Student: The target is acyl-CoA synthetase from Acetobacter.

Target sequence: MPHLFRTLGLFCATITATPALAQDTPPATSAQMYTGSMAGGQGTLKLVQTGDETFAEVSVVGDTCAGSAEGAAARHGTTWVVTTDPEYNGQSCRITFRMGAHGVIGSEEQNCAPYHNGACAFTHAQLARTAQ

Starting nanobody, numbered sequentially along the chain: QVQLQESGGGLVQAGGSLRLSCAASGNIRRALLVGWYRQAPGKEREFVAGILWFGSTLYADSVKGRFTISRDNAKNTVYLQMNSLKPEDTAVYYCAVLLPGPGGGGPSKFYWGQGTQVTVSS

Predicted structure:
Amino acid sequence: MPHLFRTLGLFCATITATPALAQDTPPATSAQMYTGSMAGGQGTLKLVQTGDETFAEVSVVGDTCAGSAEGAAARHGTTWVVTTDPEYNGQSCRITFRMGAHGVIGSEEQNCAPYHNGACAFTHAQLARTAQ
Amino acid sequence: QVQLQESGGGLVQAGGSLRLSCAASGNIRRALLVGWYRQAPGKEREFVAGILWFGSTLYADSVKGRFTISRDNAKNTVYLQMNSLKPEDTAVYYCAVLLPGPGGGGPSKFYWGQGTQVTVSS
């Protein structure tokens, strides 16, 4: 990693303190769980926030079908968008959750077929916020 | 491509315990879900417990607090510890593994074991 340094209160040379100062205290970690239904079964969304980053874990489980996916989560107004790492063809599974006052009130997906089967999909989510 | 063999079923009194095992052949480290389903006579198959790709565990409401799922990746084996068994837990228990589909849109696929009978007497 390139490092930048500071001298003399003048901002002419960038000296970066080692990341150790930024990591003396581990970032706070919190989780929020939403459970209910998705297409084909019982659905779960877990959002894990560590510092400024949010990671999501998504699942649906039905009688003869299931699915799961994980990825970075980004907030856009009243939605959370979960994006998996790219597949071999450069595409990611993308899941958009619409948030209401008490939980998830809808969802849609793009390119997520490799992550579920049968009647299960990450669409049509209706998930209530649950206690930890 | 993946073969699953359950063991550990049997007859047990209500309030008792059993431990089910599922030995897998083939690589299950990247499974989207590994877990257990069950089917009682005259009923539809239902989800019991699973471990997701990212390590989180899920349980059906009817078994929460009584059943514990775990895995041993070195032994390629999934376990279900069943405590405080009730007659309504009587079923054939199936090990299940969901593998991701190929890139480009193919769906994920379940692999199933042959099942092991659990009978809980009153």

Every structure and binding outcome here comes from computation rather than experiment.

True or false: with F54→K and S108→N, the binder no longer binds as well as the starting design.

Tutor: True, it is predicted to bind far less well. Originally, binder F54 rests on target E57 and E70, while binder S108 hydrogen-bonds to the target backbone at H116 and N117. The variant docks differently, with K54 forming a salt bridge to target D63 and N108 bonding to target S59 and S68. Neither change can be blamed alone, and both are dropped.

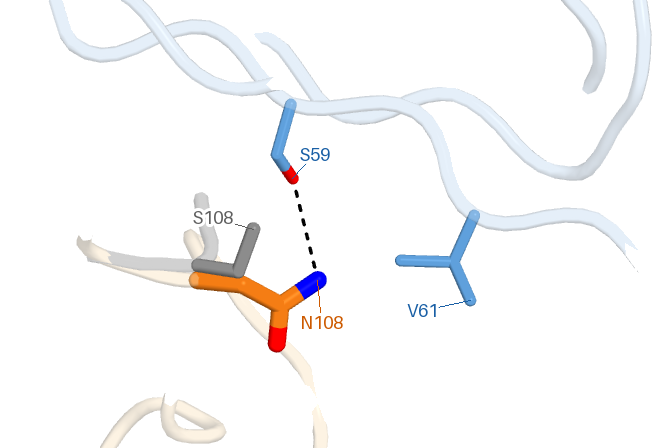
S108→N near target S59 and V61, with the old binder laid onto the new pose, the old side chain gray, the new one orange and target residues blue. Here and below, any dashes link polar atoms that lie close in one sampled model; the description keeps to bonds found in a majority of the models.

Student: Statement: L98→S with P100→S would impair recognition of the target. True?

Tutor: True, predicted recognition is impaired. In the binder's CDR3 loop, position 98 trades packing against target A66 for a hydrogen bond to N117, while position 100 only grazes target P114 either way. Binder G101 and S108 also lose backbone bonds to the target. Removing leucine's nonpolar bulk may unsettle the loop.

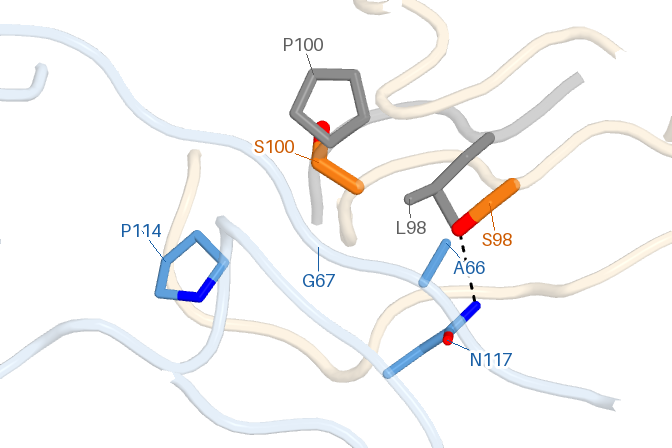
L98→S and P100→S with target A66, G67, P114 and N117.

Student: Does F110→M make the binder stick better to the target?

Tutor: Yes, it improves predicted binding. Binder F110, in CDR3, covers target T64, C65, A66 and N117. Methionine keeps only C65 and A66, but binder L98 now reaches N117 and binder W112 reaches T64. A slimmer, flexible side chain seems to let its neighbours settle in. M110 carries forward.

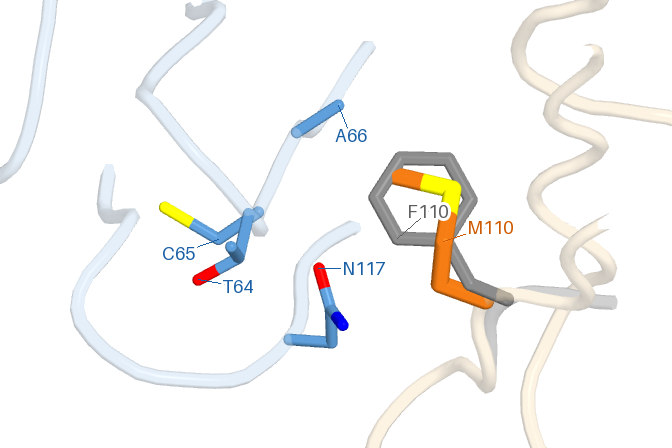
F110→M with target T64, C65, A66 and N117.

Student: Is binding better after L58→Q and M110→S, or not?

Tutor: Not better. It is predicted to be far worse than the best design so far. Binder position 58, in CDR2, goes from marginal contact to a hydrogen bond with target S59. However, serine gives up methionine's packing on target C65 and A66, and binder S108 loses contacts with target H116 and N117. One new polar bond probably cannot repay those losses.

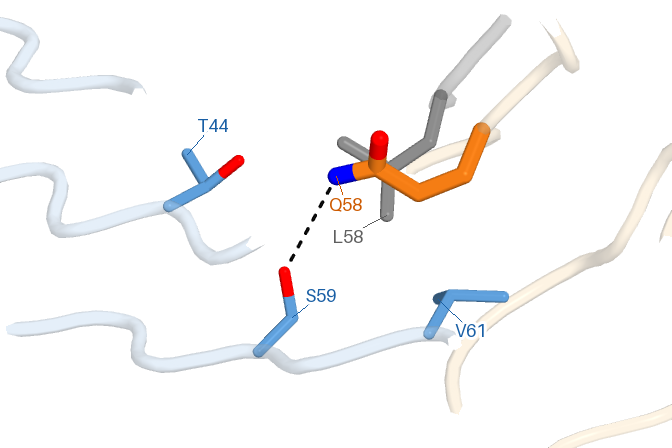
L58→Q with target T44, S59 and V61.

Student: Would L32→M leave the binder binding any differently from the best design so far?

Tutor: No, essentially no differently in the predictions. Either nonpolar side chain at this CDR1 position lies against target Y115. Backbone bonds to target S68, A113 and P114 disappear without evident cost, so the contacts don't fully explain the result. L32 stays.

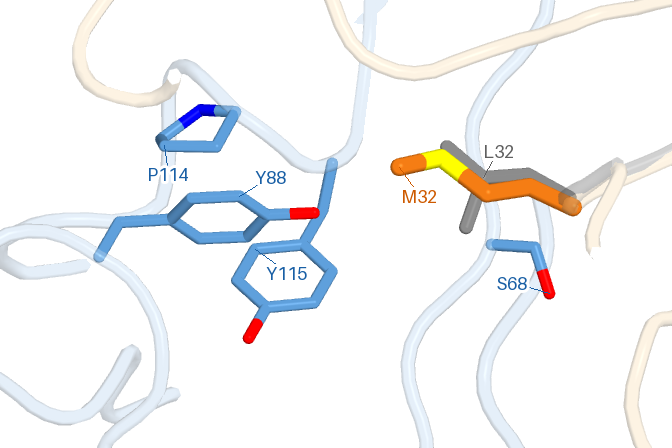
L32→M with target S68, Y88, P114 and Y115.

Student: Claim: the variant with F54→R and S56→T binds better than the best design so far. Agree or disagree?

Tutor: Agree, it is expected to bind better. Binder F54, in CDR2, holds an uncharged ring against the target's acidic E57 and E70. Arginine instead forms a salt bridge with E70 and leans on target F55. Binder T56 keeps serine's hydrogen bond to E57. Charge pairing is a plausible reason, though this variant alone cannot separate the changes. Both carry forward.

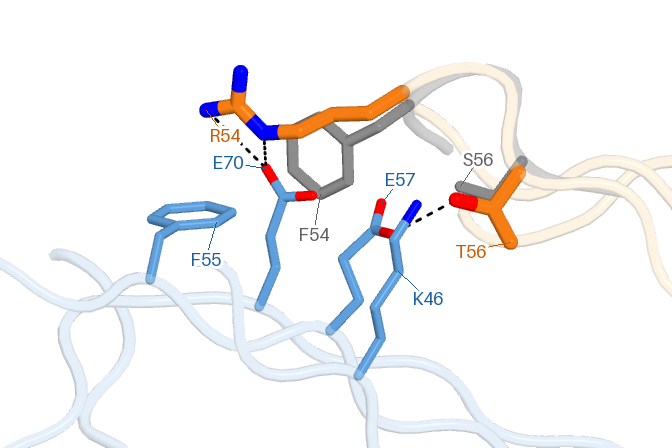
F54→R and S56→T with target K46, F55, E57 and E70.

Student: True or false: with P102→G and S108→A, the binder no longer binds as well as the best design so far.

Tutor: False; modelled binding is better now. Binder P102 has no lasting contact, and glycine just brushes target Y88. Binder A108 loses serine's side-chain hydrogen bonds but keeps the backbone bonds to target A113 and H116 and the packing on Y115 and H116. Glycine may relax the loop, or alanine may avoid the cost of stripping water from a hydroxyl. Both changes are kept.

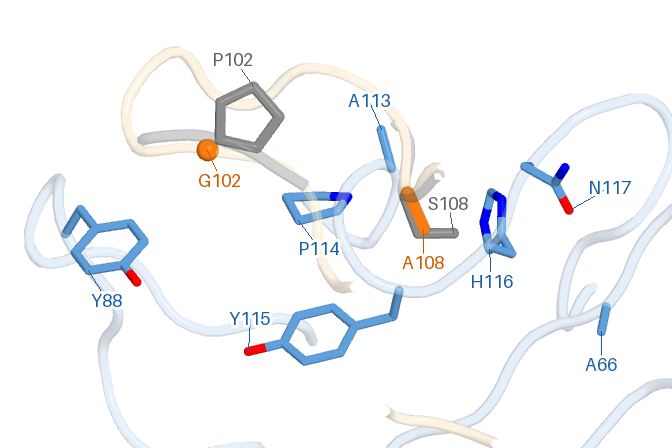
S108→A and P102→G with target Y88 and A113 through N117.

Student: Statement: L32→E with G103→R would impair recognition. True?

Tutor: True, computed recognition suffers. Binder E32 still touches target Y115 and adds contact with S68, but it brings a negative charge near target E70, whose salt bridge with binder R54 disappears. Binder position 103 goes from faint contact to a backbone bond with target N89. Repulsion at the acidic patch likely outweighs that gain.

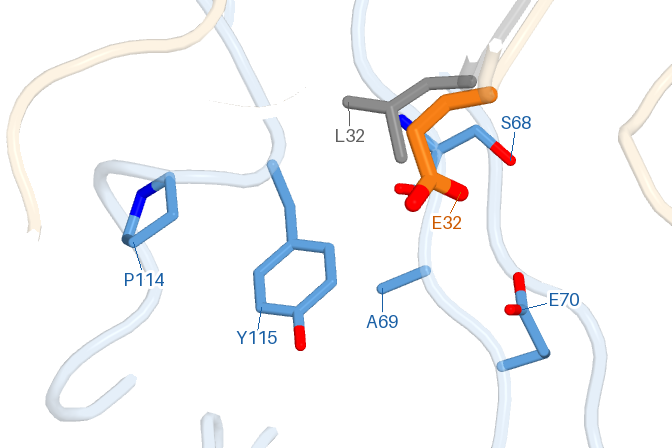
L32→E with target S68, E70 and Y115.

Student: Do A108→S and M110→N make the binder stick better?

Tutor: No, they make predicted binding worse. Binder S108 keeps alanine's contacts and adds hydrogen bonds to target H116 and N117, while binder N110 bonds to target T64 and N117. Methionine's packing on target C65 and A66 is gone, however, as is binder L98's on N117. Extra hydrogen bonds appear to be a poor substitute for nonpolar contact here.

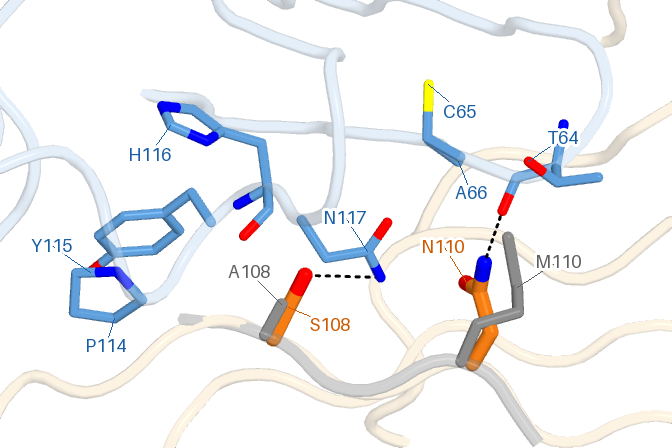
A108→S and M110→N with target T64 through A66 and P114 through N117.

Student: Is binding better after T56→S, or not?

Tutor: Not better; the prediction is about unchanged. Both side chains offer target E57 a hydroxyl, so threonine's extra methyl seems unimportant. This reversal also points to binder R54 as the source of the earlier CDR2 gain. T56 stays.

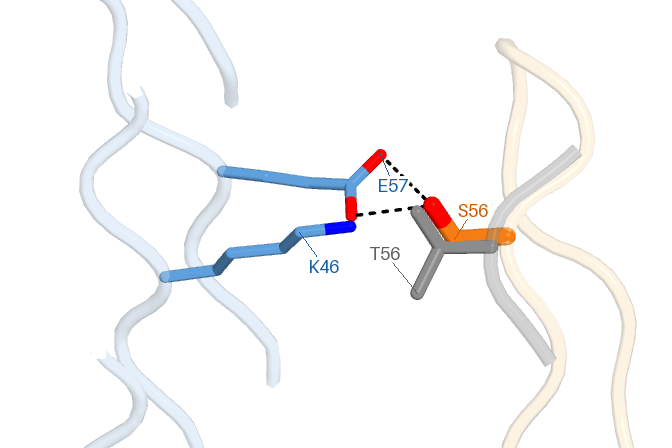
T56→S with target K46 and E57.

Student: Would L33→V leave the binder binding any differently?

Tutor: No, modelled binding is essentially the same. Binder L33, in CDR1, only skims target V61 and A66, and valine likewise skims A66, G67 and S68. Shortening the side chain probably costs little because it does little at the interface. L33 remains.

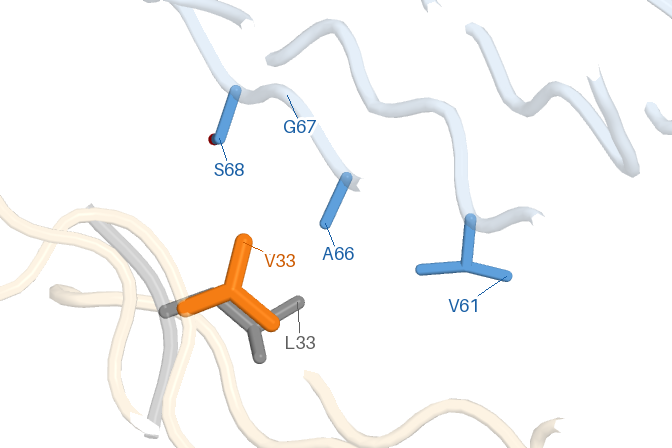
L33→V with target V61, A66, G67 and S68.

Student: Claim: the W53→R variant is a better binder than the best design so far. Agree or disagree?

Tutor: Disagree; it is predicted to be about equal. Binder W53, in CDR2, lies against target E70, whereas arginine forms a salt bridge with target E87. Elsewhere, binder L32 gains a backbone bond to target S68, and binder A108 loses its packing on target Y115. The gains and losses may cancel, and W53 stays.

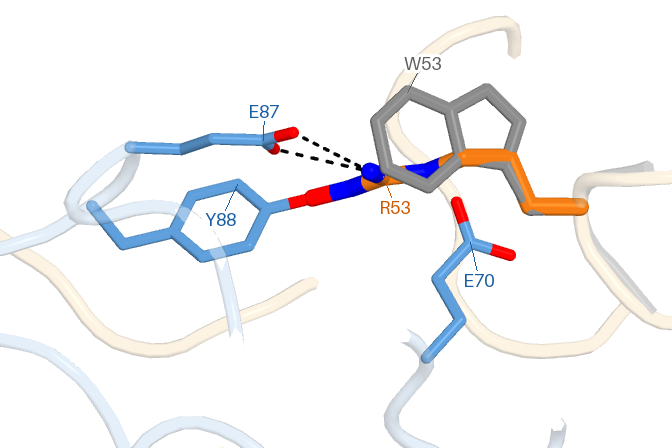
W53→R with target E70, E87 and Y88.

Student: True or false: with M110→Y, the binder no longer binds as well as the best design so far.

Tutor: True, it is expected to bind less well. Tyrosine keeps methionine's contacts with target C65 and A66 and adds T64, but binder W112 loses T64 and binder L98 loses target N117. This mirrors the original phenylalanine, suggesting that an aromatic ring here crowds out its neighbours.

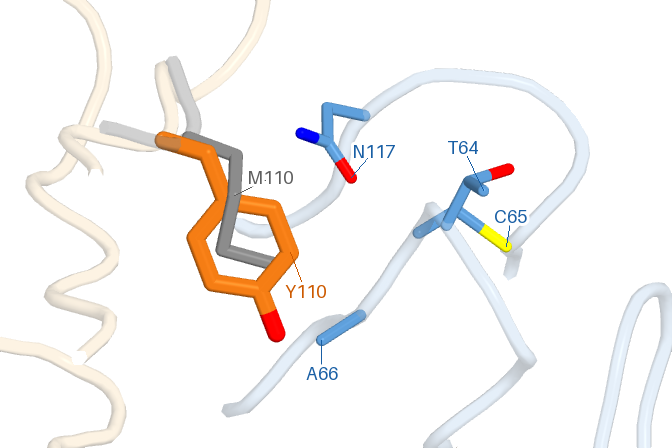
M110→Y with target T64, C65, A66 and N117.

Student: Statement: G103→V with G106→D would impair recognition. True?

Tutor: Not true; predicted recognition stays steady. Like the glycines they replace, binder V103 hardly reaches target N89, and binder D106 hardly reaches target A113 and P114. Binder P100 gains contact with target Y88 to no clear benefit. This stretch of CDR3 seems peripheral enough to accept side chains, but neither change is kept.

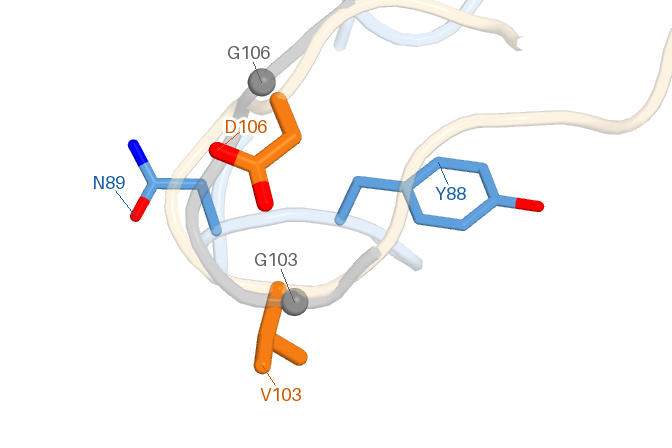
G103→V and G106→D with target Y88 and N89.

Student: Do L98→Y and G103→A make the binder stick better?

Tutor: No, they make computed binding far worse. Binder L98 fits against target A66, G67 and N117. Tyrosine loses G67 but adds a hydrogen bond to the A66 backbone, while binder position 103 remains marginal near target N89. The contacts don't explain so large a drop. Since valine is tolerated at 103 in the previous variant, the bulky ring at 98 is the likelier cause.

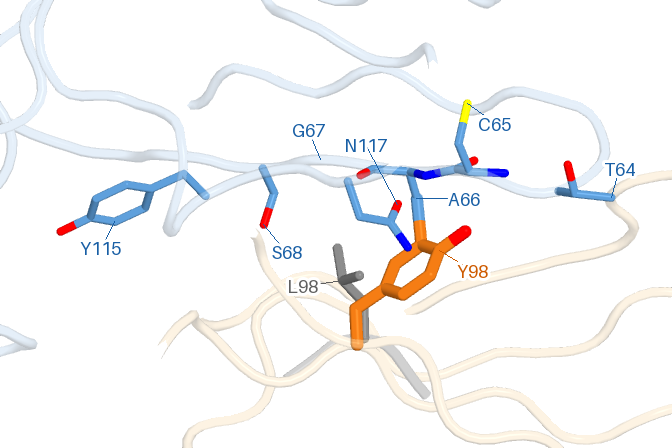
L98→Y with target A66, G67, Y115 and N117.

Student: Is binding better after L98→F and A108→P, or not?

Tutor: Not better. The prediction is far worse. Binder F98 keeps leucine's contacts and adds target Y115 and H116. Binder P108 still nestles against the target but loses alanine's backbone bonds to A113 and H116, consistent with proline having no backbone NH to donate. Binder L32, Y37 and G101 each lose a contact too. The missing bonds, crowding by the ring, or both could be responsible.

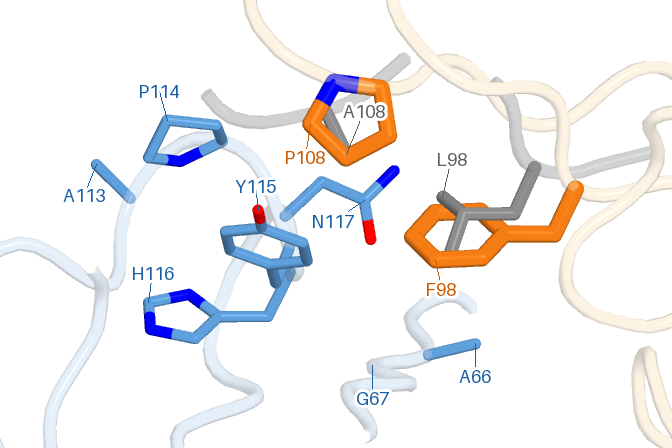
L98→F and A108→P with target A66, G67 and A113 through N117.

Student: Which design is best overall?

Tutor: The one carrying F54→R, S56→T, P102→G, S108→A and F110→M, which is predicted to bind far better than the start, with a confidently modelled interface.

Final sequence: QVQLQESGGGLVQAGGSLRLSCAASGNIRRALLVGWYRQAPGKEREFVAGILWRGTTLYADSVKGRFTISRDNAKNTVYLQMNSLKPEDTAVYYCAVLLPGGGGGGPAKMYWGQGTQVTVSS

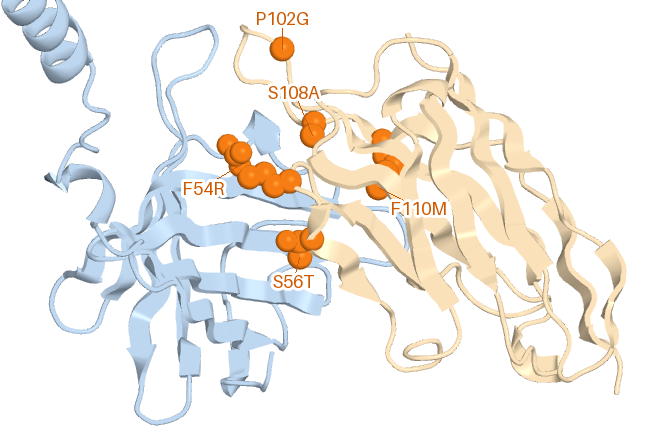
The whole final complex, with the target pale blue, the binder pale orange and side chains that differ from the start as orange spheres.

Student: What does this target want from a binder?

Tutor: The predictions favor medium-sized, nonpolar side chains over target C65, A66 and G67: leucine at binder 98 and methionine at 110. Variants with aromatic or small polar residues at either position fare worse, though only the aromatic comparisons at 110 involve a single change. At binder 108, they favor a small residue such as alanine whose backbone can bond to target A113 and H116, which argues against proline.

At the target's acidic patch, they favor arginine at binder 54 to pair with E70, and serine and threonine at 56 serve equally for bonding to E57. Positive charge alone is no guarantee, since the variant with K54 and N108 docks differently and fares far worse. Binder 32 suits leucine or methionine against target Y115, and a negative charge there, close to E70, looks best avoided.

Binder framework residues Y37, R45, F47 and W112 complete the modelled interface along target V61 through C65, although no variant changes them. Binder positions 33, 53, 103 and 106 appear more forgiving.